The starting design is a 93-residue helical minibinder, and its target is the Transfer Agent protein from Roseovarius.

Target sequence: MSARRGTVSFEAGGVSYTARLSTNAMVAYEDLTSGETVLEALVKLDGGAPSSRRLRNLMFVAIEGDHSLEEIGDLMDAMGMEEVGRVLRKTARAAFPNAIAEEGVEGNGEPTPKPRKGSKALPPAT

Starting binder sequence: SEALERNGEVIFRNALKIFEAFGVDTKELEKIKKRFFKAAENPDEDTDKILEELIELFKKSRKKNVPKIKDKKTRRKLRLLIDFAIDLTKMAI

In silico complex, binder last:
Amino acid sequence: MSARRGTVSFEAGGVSYTARLSTNAMVAYEDLTSGETVLEALVKLDGGAPSSRRLRNLMFVAIEGDHSLEEIGDLMDAMGMEEVGRVLRKTARAAFPNAIAEEGVEGNGEPTPKPRKGSKALPPAT
Amino acid sequence: SEALERNGEVIFRNALKIFEAFGVDTKELEKIKKRFFKAAENPDEDTDKILEELIELFKKSRKKNVPKIKDKKTRRKLRLLIDFAIDLTKMAI
Repeated sequence: MSARRGTVSFEAGGVSYTARLSTNAMVAYEDLTSGETVLEALVKLDGGAPSSRRLRNLMFVAIEGDHSLEEIGDLMDAMGMEEVGRVLRKTARAAFPNAIAEEGVEGNGEPTPKPRKGSKALPPAT
Repeated sequence: SEALERNGEVIFRNALKIFEAFGVDTKELEKIKKRFFKAAENPDEDTDKILEELIELFKKSRKKNVPKIKDKKTRRKLRLLIDFAIDLTKMAI
């Protein structure tokens, strides 16, 4: 059994899916977003708060098979945002292994930054 | 082939967009692009070698241009985009 380069499998609701950021997926994403590229989208996700629209659009083009945007939205609701993020990160890592380290980016040959100011302490919920 | 030309269109469109957005000189990139598409018209031509030259251009550009960016977030953005472009190009080889 040969998986295409960059293919990730996952299950949701007892159904198996495959995801891949192929060249066709990248074109479809640019068409869907009126010109934002997959590369730009991945950088934006790396650098900030998630966008539900960006996440759905990435899932829509990455998941193989004929699905509507509505079906992908419903799938994401069933998966939960943690699992969506996990699947997308794994899919992006499979497609871009040089850019995205398998278990994180901090071991990717760059010096580890010093601890930050550390002033983002949120009180624990009590 | 059609797949090869589609791959090239995606690769070079992304590369040019990255270089232009960060003010990186595009002259060598444009030369490689022209050679790629000319070679892609002929099935006897070895486009993989041209794409390997593109990867070396990306590595050279990363080494030259990423450290020049003072803002840490912007510097990481360019590095990531170039590294993505390298992986995208490898996908076509």

Every structure and every change in binding described here is a computed prediction, not a laboratory measurement.

The binder rests on the target with helices 1 and 4. Helix 1 makes many of the polar contacts: its R6 and N7 hydrogen-bond to target N24 and T23, while its R13 and K17 form salt bridges with target E30 and E40. On helix 4, binder L81, F84 and L88 cover a hydrophobic surface that includes target M26, L39, L42, V43 and F96. Binder R76 pairs with target D46, and binder D83 and D87 meet the target loop around N98 and A99. All edits are to the binder, and each mutant is made from the working design, the best one so far.

## Mutant 1: L88K

Problem: What happens when L88K puts a lysine in place of a leucine late in helix 4?

Solution: Predicted binding is greatly reduced. L88 lies against target M26, whereas the mutant has no reliable placement on the target. A likely reason is that lysine brings a charge to a nonpolar contact, where it would lose water without gaining a partner. L88 stays.

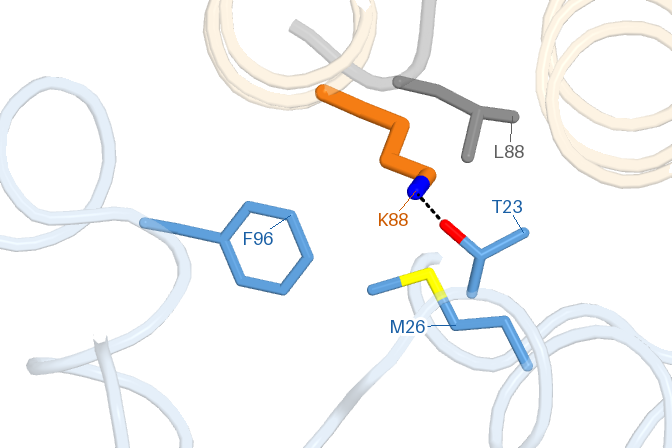
The L88K site near target T23, M26 and F96, with the old side chain in gray, the new one in orange and target residues in blue. Here and below, any dashes link polar atoms that lie close in one sampled model; the text counts only contacts that most of the models share.

## Mutant 2: R76L and D87T

Problem: R76L and D87T each remove a charge from helix 4. How does the pair fare?

Solution: It ranks far lower and is dropped. Binder R76 normally bridges to target D46, and binder D87 hydrogen-bonds to the backbone of target N98 and A99. Leucine cannot make a salt bridge, and threonine is a poor substitute for a carboxylate. The mutant's position is uncertain, and either edit or both could be responsible.

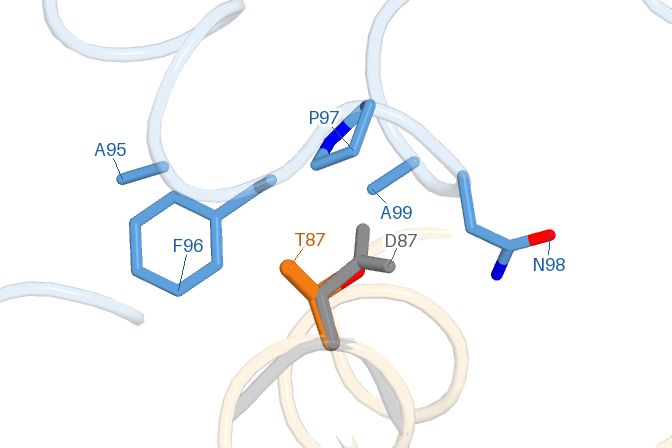
D87T beside target A95 through A99, with the mutant laid onto the earlier design's pose.

## Mutant 3: D83Y

Problem: How does the design respond to D83Y, which sets an aromatic ring in the middle of helix 4?

Solution: The predicted effect is strongly negative, so the edit is discarded. Binder D83 touches target A99 and uses its own backbone to hydrogen-bond to target N98. No dependable complex emerges with tyrosine, perhaps because the ring is too bulky to sit beside this loop.

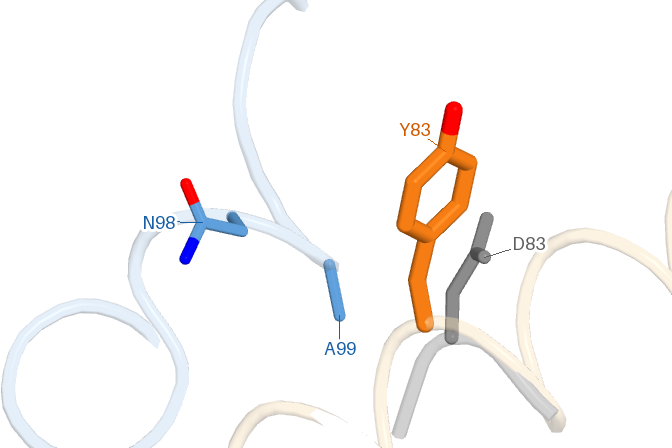
D83Y next to target N98 and A99.

## Mutant 4: D83N

Problem: At the same position, D83N exchanges the acid for its amide. What follows?

Solution: Predicted binding is essentially unchanged. N83 still touches target A99 but loses the backbone hydrogen bond to target N98, while binder D87 gains a bond to that residue. Binder R79 and L80 pick up target E103, and L80 leaves target D46. Set beside the tyrosine result, this suggests that size matters more than charge here. The working design keeps D83.

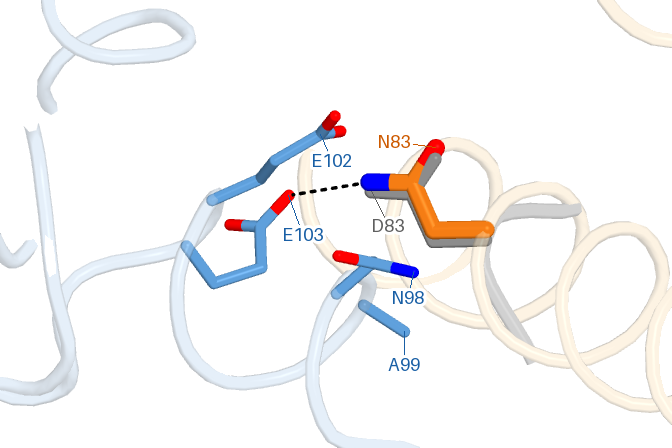
D83N with target N98, A99, E102 and E103.

## Mutant 5: L80I and M91L

Problem: L80I and M91L each trade one hydrophobic side chain for another on helix 4. Where does this mutant rank?

Solution: It falls far below the working design, and neither edit is kept. Binder L80 rests on target D46 and binder M91 on target A95, but their replacements cannot be placed with confidence. Both new side chains branch closer to the backbone, which might disturb the fit, though their effects cannot be separated.

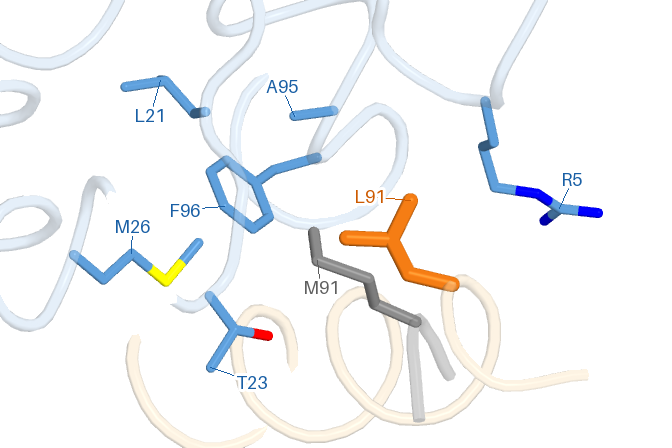
M91L among target R5, L21, M26, A95 and F96.

## Mutant 6: R76V

Problem: What does R76V, a valine early in helix 4, do to predicted binding?

Solution: The mutant is predicted to bind much worse, so R76 remains. Valine cannot reproduce the arginine's salt bridge to target D46, and the binder no longer settles into a clear position. The lost charge pair is a plausible cause, although valine's low preference for helices could contribute.

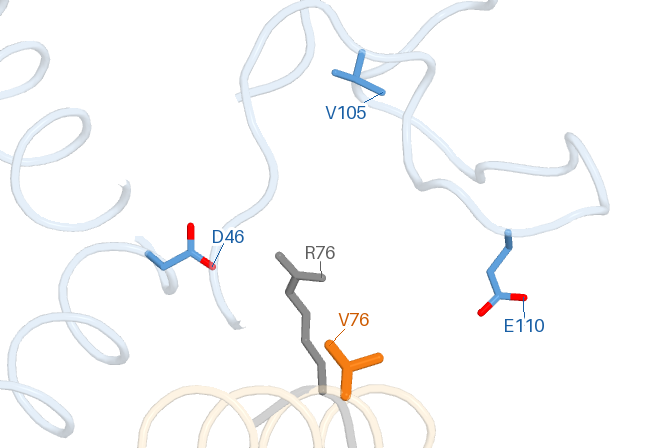
R76V with target D46, V105 and E110.

## Mutant 7: D83W and D87F

Problem: D83W and D87F place aromatic rings on successive turns of helix 4. What is their joint effect?

Solution: The mutant underperforms badly in silico and is set aside. The original aspartates sit against the target's N98 and A99, and no trustworthy arrangement is found without them. Phenylalanine cannot supply D87's side-chain hydrogen bonds, and tryptophan may crowd the loop as tyrosine seems to, but neither edit is tested alone.

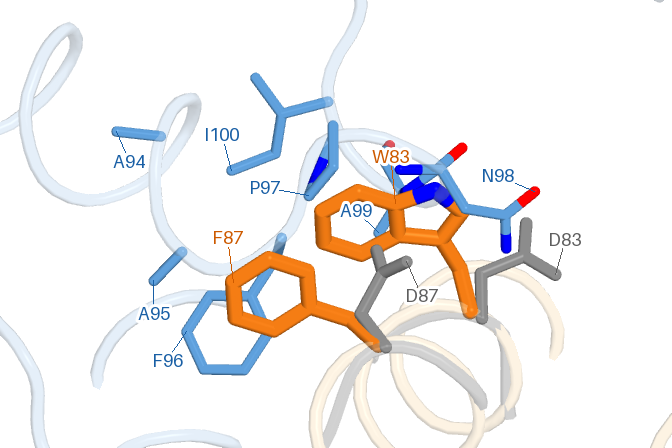
D83W and D87F along target A94 through I100, with the mutant overlaid on the earlier design's pose.

## Mutant 8: K72Q

Problem: K72Q neutralizes a lysine near the start of helix 4. Does the ranking move?

Solution: It stays about level. Neither lysine nor glutamine keeps a steady contact with the target, which probably explains the indifference. Binder L80 loses its contact with target D46 at no evident cost. The edit is not carried forward.

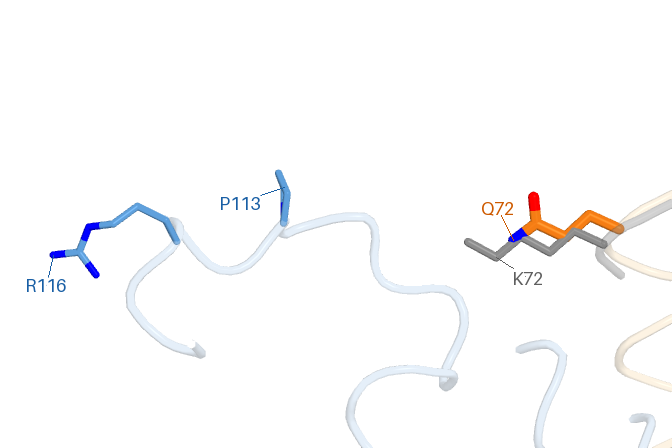
K72Q shown with target P113 and R116.

## Mutant 9: N14Q

Problem: On helix 1, N14Q lengthens an amide side chain by one carbon. What is the result?

Solution: Predicted binding is reduced, and N14 is retained. Both residues lie against target T37 and L39, so the contacts do not explain the difference. The shorter, less flexible amide may simply fit this spot more easily.

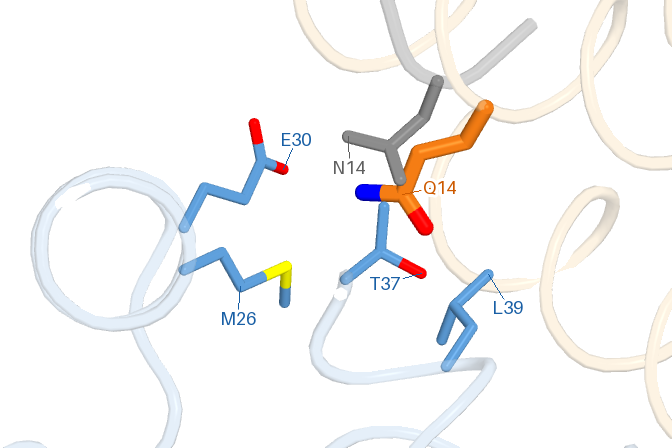
N14Q near target M26, E30, T37 and L39.

## Mutant 10: M91S

Problem: M91S puts a small polar residue near the end of helix 4. How does it compare with methionine?

Solution: The mutant outperforms the working design in silico and takes its place. Methionine's packing against target A95 is gone, and serine only grazes target R5. So light a contact hardly accounts for the gain, but a small hydroxyl group may suit a site near a charged residue better than a long nonpolar chain.

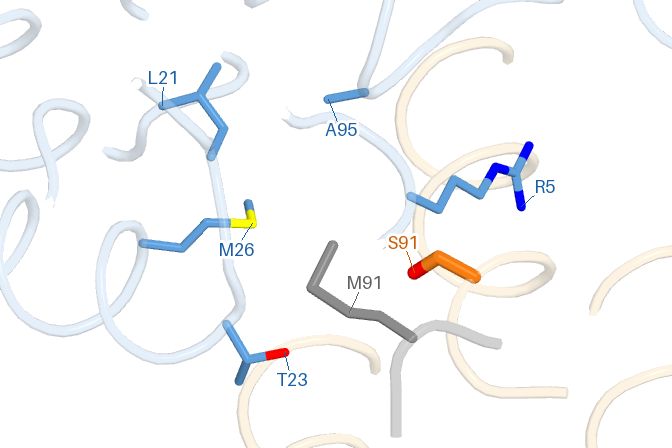
M91S with target R5, L21, T23, M26 and A95.

## Mutant 11: R62I and K90R

Problem: With S91 in place, what comes of combining R62I on helix 3 with K90R on helix 4?

Solution: The predicted effect is negative, and both edits are left behind. Binder position 62 has no lasting contact with the target in either form, and position 90 only brushes target N98 before and after. The contacts offer no explanation and single out neither edit.

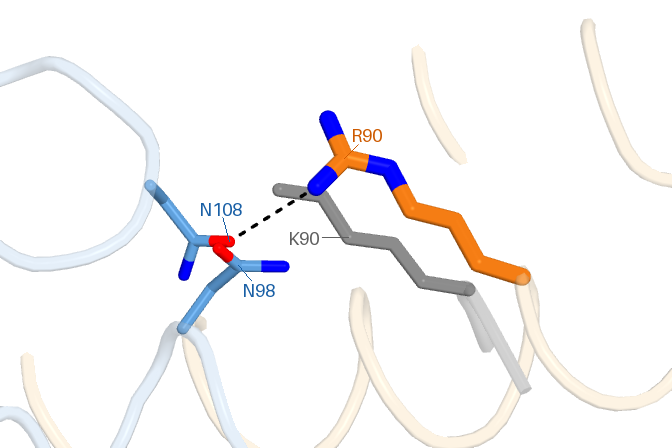
K90R with target N98 and N108.

## Mutant 12: N7E

Problem: N7E adds a negative charge to helix 1. How does predicted binding respond?

Solution: It improves, and E7 joins the working design. Glutamate gives up asparagine's hydrogen bond to target T23 but still leans on that residue. Elsewhere, binder R76 gains a salt bridge to target E103. That distant change may contribute, and the original hydrogen bond appears dispensable.

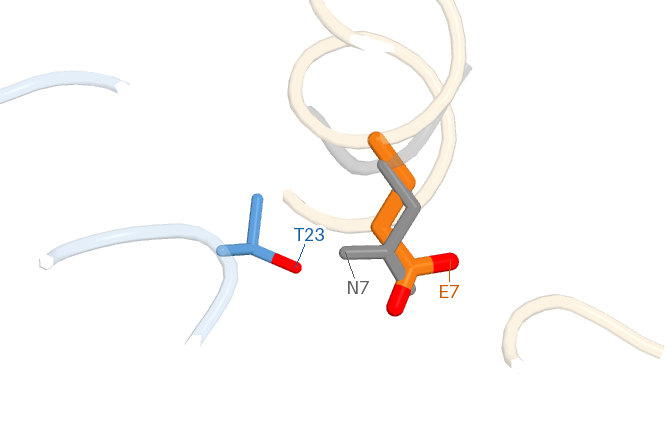
N7E beside target T23.

## Mutant 13: D87R

Problem: What happens when D87R reverses a charge on helix 4?

Solution: The mutant ranks far lower, so D87 stays. The aspartate nestles against target F96 and N98 and hydrogen-bonds to the backbone of N98 and A99, while the arginine mutant has no well-defined binding position. Backbone NH groups need an acceptor, which a carboxylate provides and arginine's side chain does not. This reading also fits the paired edits that put threonine or phenylalanine here.

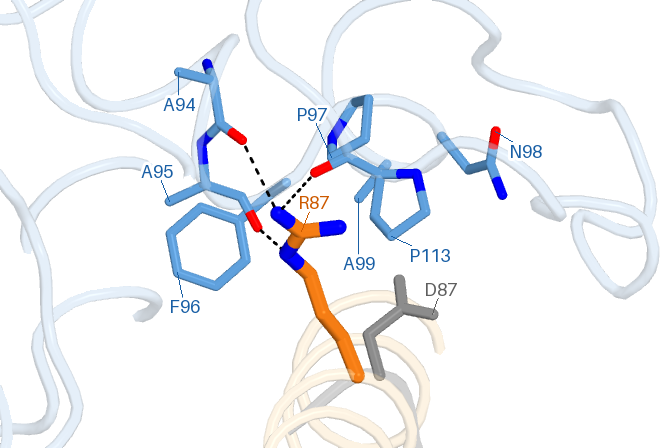
D87R with target A94 through A99 and P113.

## Mutant 14: F84L

Problem: F84L replaces an aromatic ring at the center of helix 4 with a smaller aliphatic group. What is the predicted effect?

Solution: It is positive, and L84 is carried forward. Leucine keeps phenylalanine's contacts with target L39, L42, F96, A99 and I100, giving up V43. Binder L88 now reaches target L39, which suggests that the smaller residue lets the helix settle more snugly. The bridge from binder R76 to target E103 disappears, so it seems inessential.

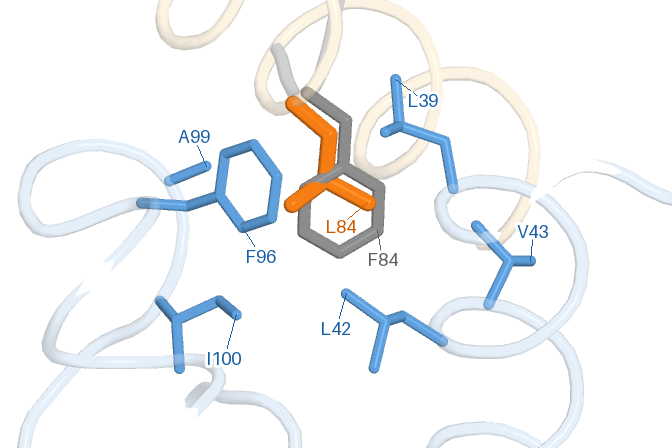
F84L among target L39, L42, V43, F96, A99 and I100.

## Mutant 15: K77G and L81G

Problem: K77G and L81G remove the side chains from neighboring turns of helix 4. How does this mutant fare?

Solution: It is predicted to bind better and becomes the working design. Binder K77 lies on target V43, and binder L81 on target L39, E40 and V43, whereas the glycines only skim this surface. Helix 1 makes new contacts, however: binder N14 hydrogen-bonds to the backbone of target L39, and binder I18 meets target L39 and E40. Glycine usually destabilizes a helix, but here the lost bulk may let the target draw closer to helix 1. The gain cannot be assigned to either edit alone.

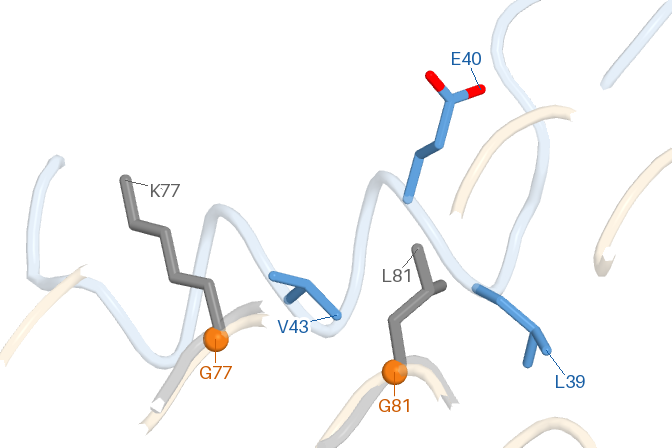
K77G and L81G with target L39, E40 and V43.

## Mutant 16: K90Q

Problem: K90Q swaps a lysine late in helix 4 for a neutral amide. Where does it rank?

Solution: It ranks about the same, and the working design keeps K90. Lysine's glancing contact with target N98 is lost, and glutamine makes no steady contact of its own. That light touch apparently contributes little.

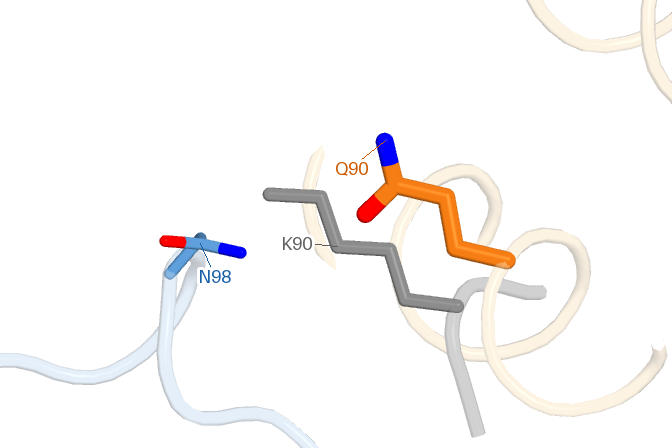
K90Q near target N98.

## Mutant 17: L80W

Problem: What does L80W do by bringing the largest side chain into helix 4?

Solution: The mutant underperforms in silico, and L80 is retained. Leucine fits against target V43, D46 and A99. Tryptophan keeps D46, reaches target I100 and hydrogen-bonds to the backbone of A99, but no longer packs against V43 or A99. The new bond seems not to repay the altered packing.

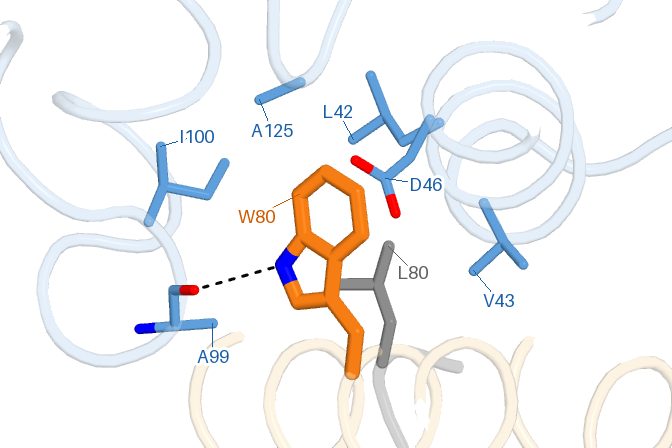
L80W with target L42, V43, D46, A99 and I100.

## The final design and what the target favors

The best design of the series carries N7E, K77G, L81G, F84L and M91S. It ranks far higher than the start, and its interface is predicted with confidence.

Final binder sequence: SEALEREGEVIFRNALKIFEAFGVDTKELEKIKKRFFKAAENPDEDTDKILEELIELFKKSRKKNVPKIKDKKTRRGLRLGIDLAIDLTKSAI

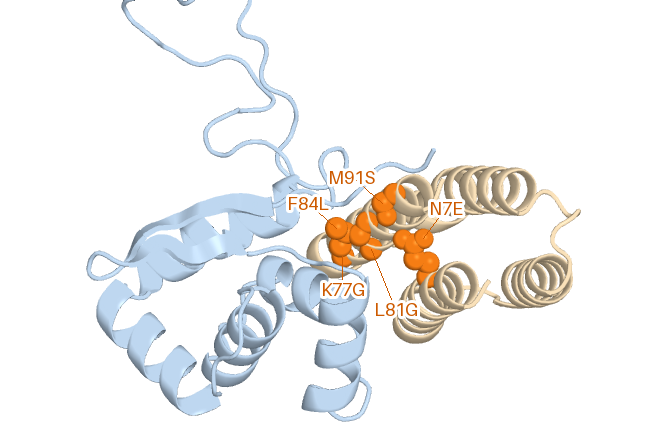
The whole final complex, with the target in pale blue, the binder in pale orange and the side chains that differ from the start as orange spheres.

The predictions favor a hydrophobic center built from medium-sized side chains. Binder L80, L84 and L88 together cover target M26, L39, L42, V43, F96, A99 and I100. Leucine ranks above tryptophan at 80, above phenylalanine at 84 and far above lysine at 88. Polar anchors flank this center: binder R76 supplies a long, positive side chain for target D46, and binder D87 a short hydrogen-bond acceptor for the backbone of target N98 and A99.

On helix 1, the modelled interface pairs binder R13 and K17 with target E30 and E40, and binder R6 with target N24. Binder V10, I18 and F22 add nonpolar packing. Asparagine is preferred to glutamine at binder position 14, against target T37 and L39, and glutamate to asparagine at position 7.

Around the center, the predictions favor little bulk on the binder: glycines at 77 and 81 as a pair, aspartate or asparagine at 83, and serine at 91, which hydrogen-bonds to target R5 in the final complex. They argue against large rings at 80 and 83, a charge at 88, and the loss of either R76 or D87.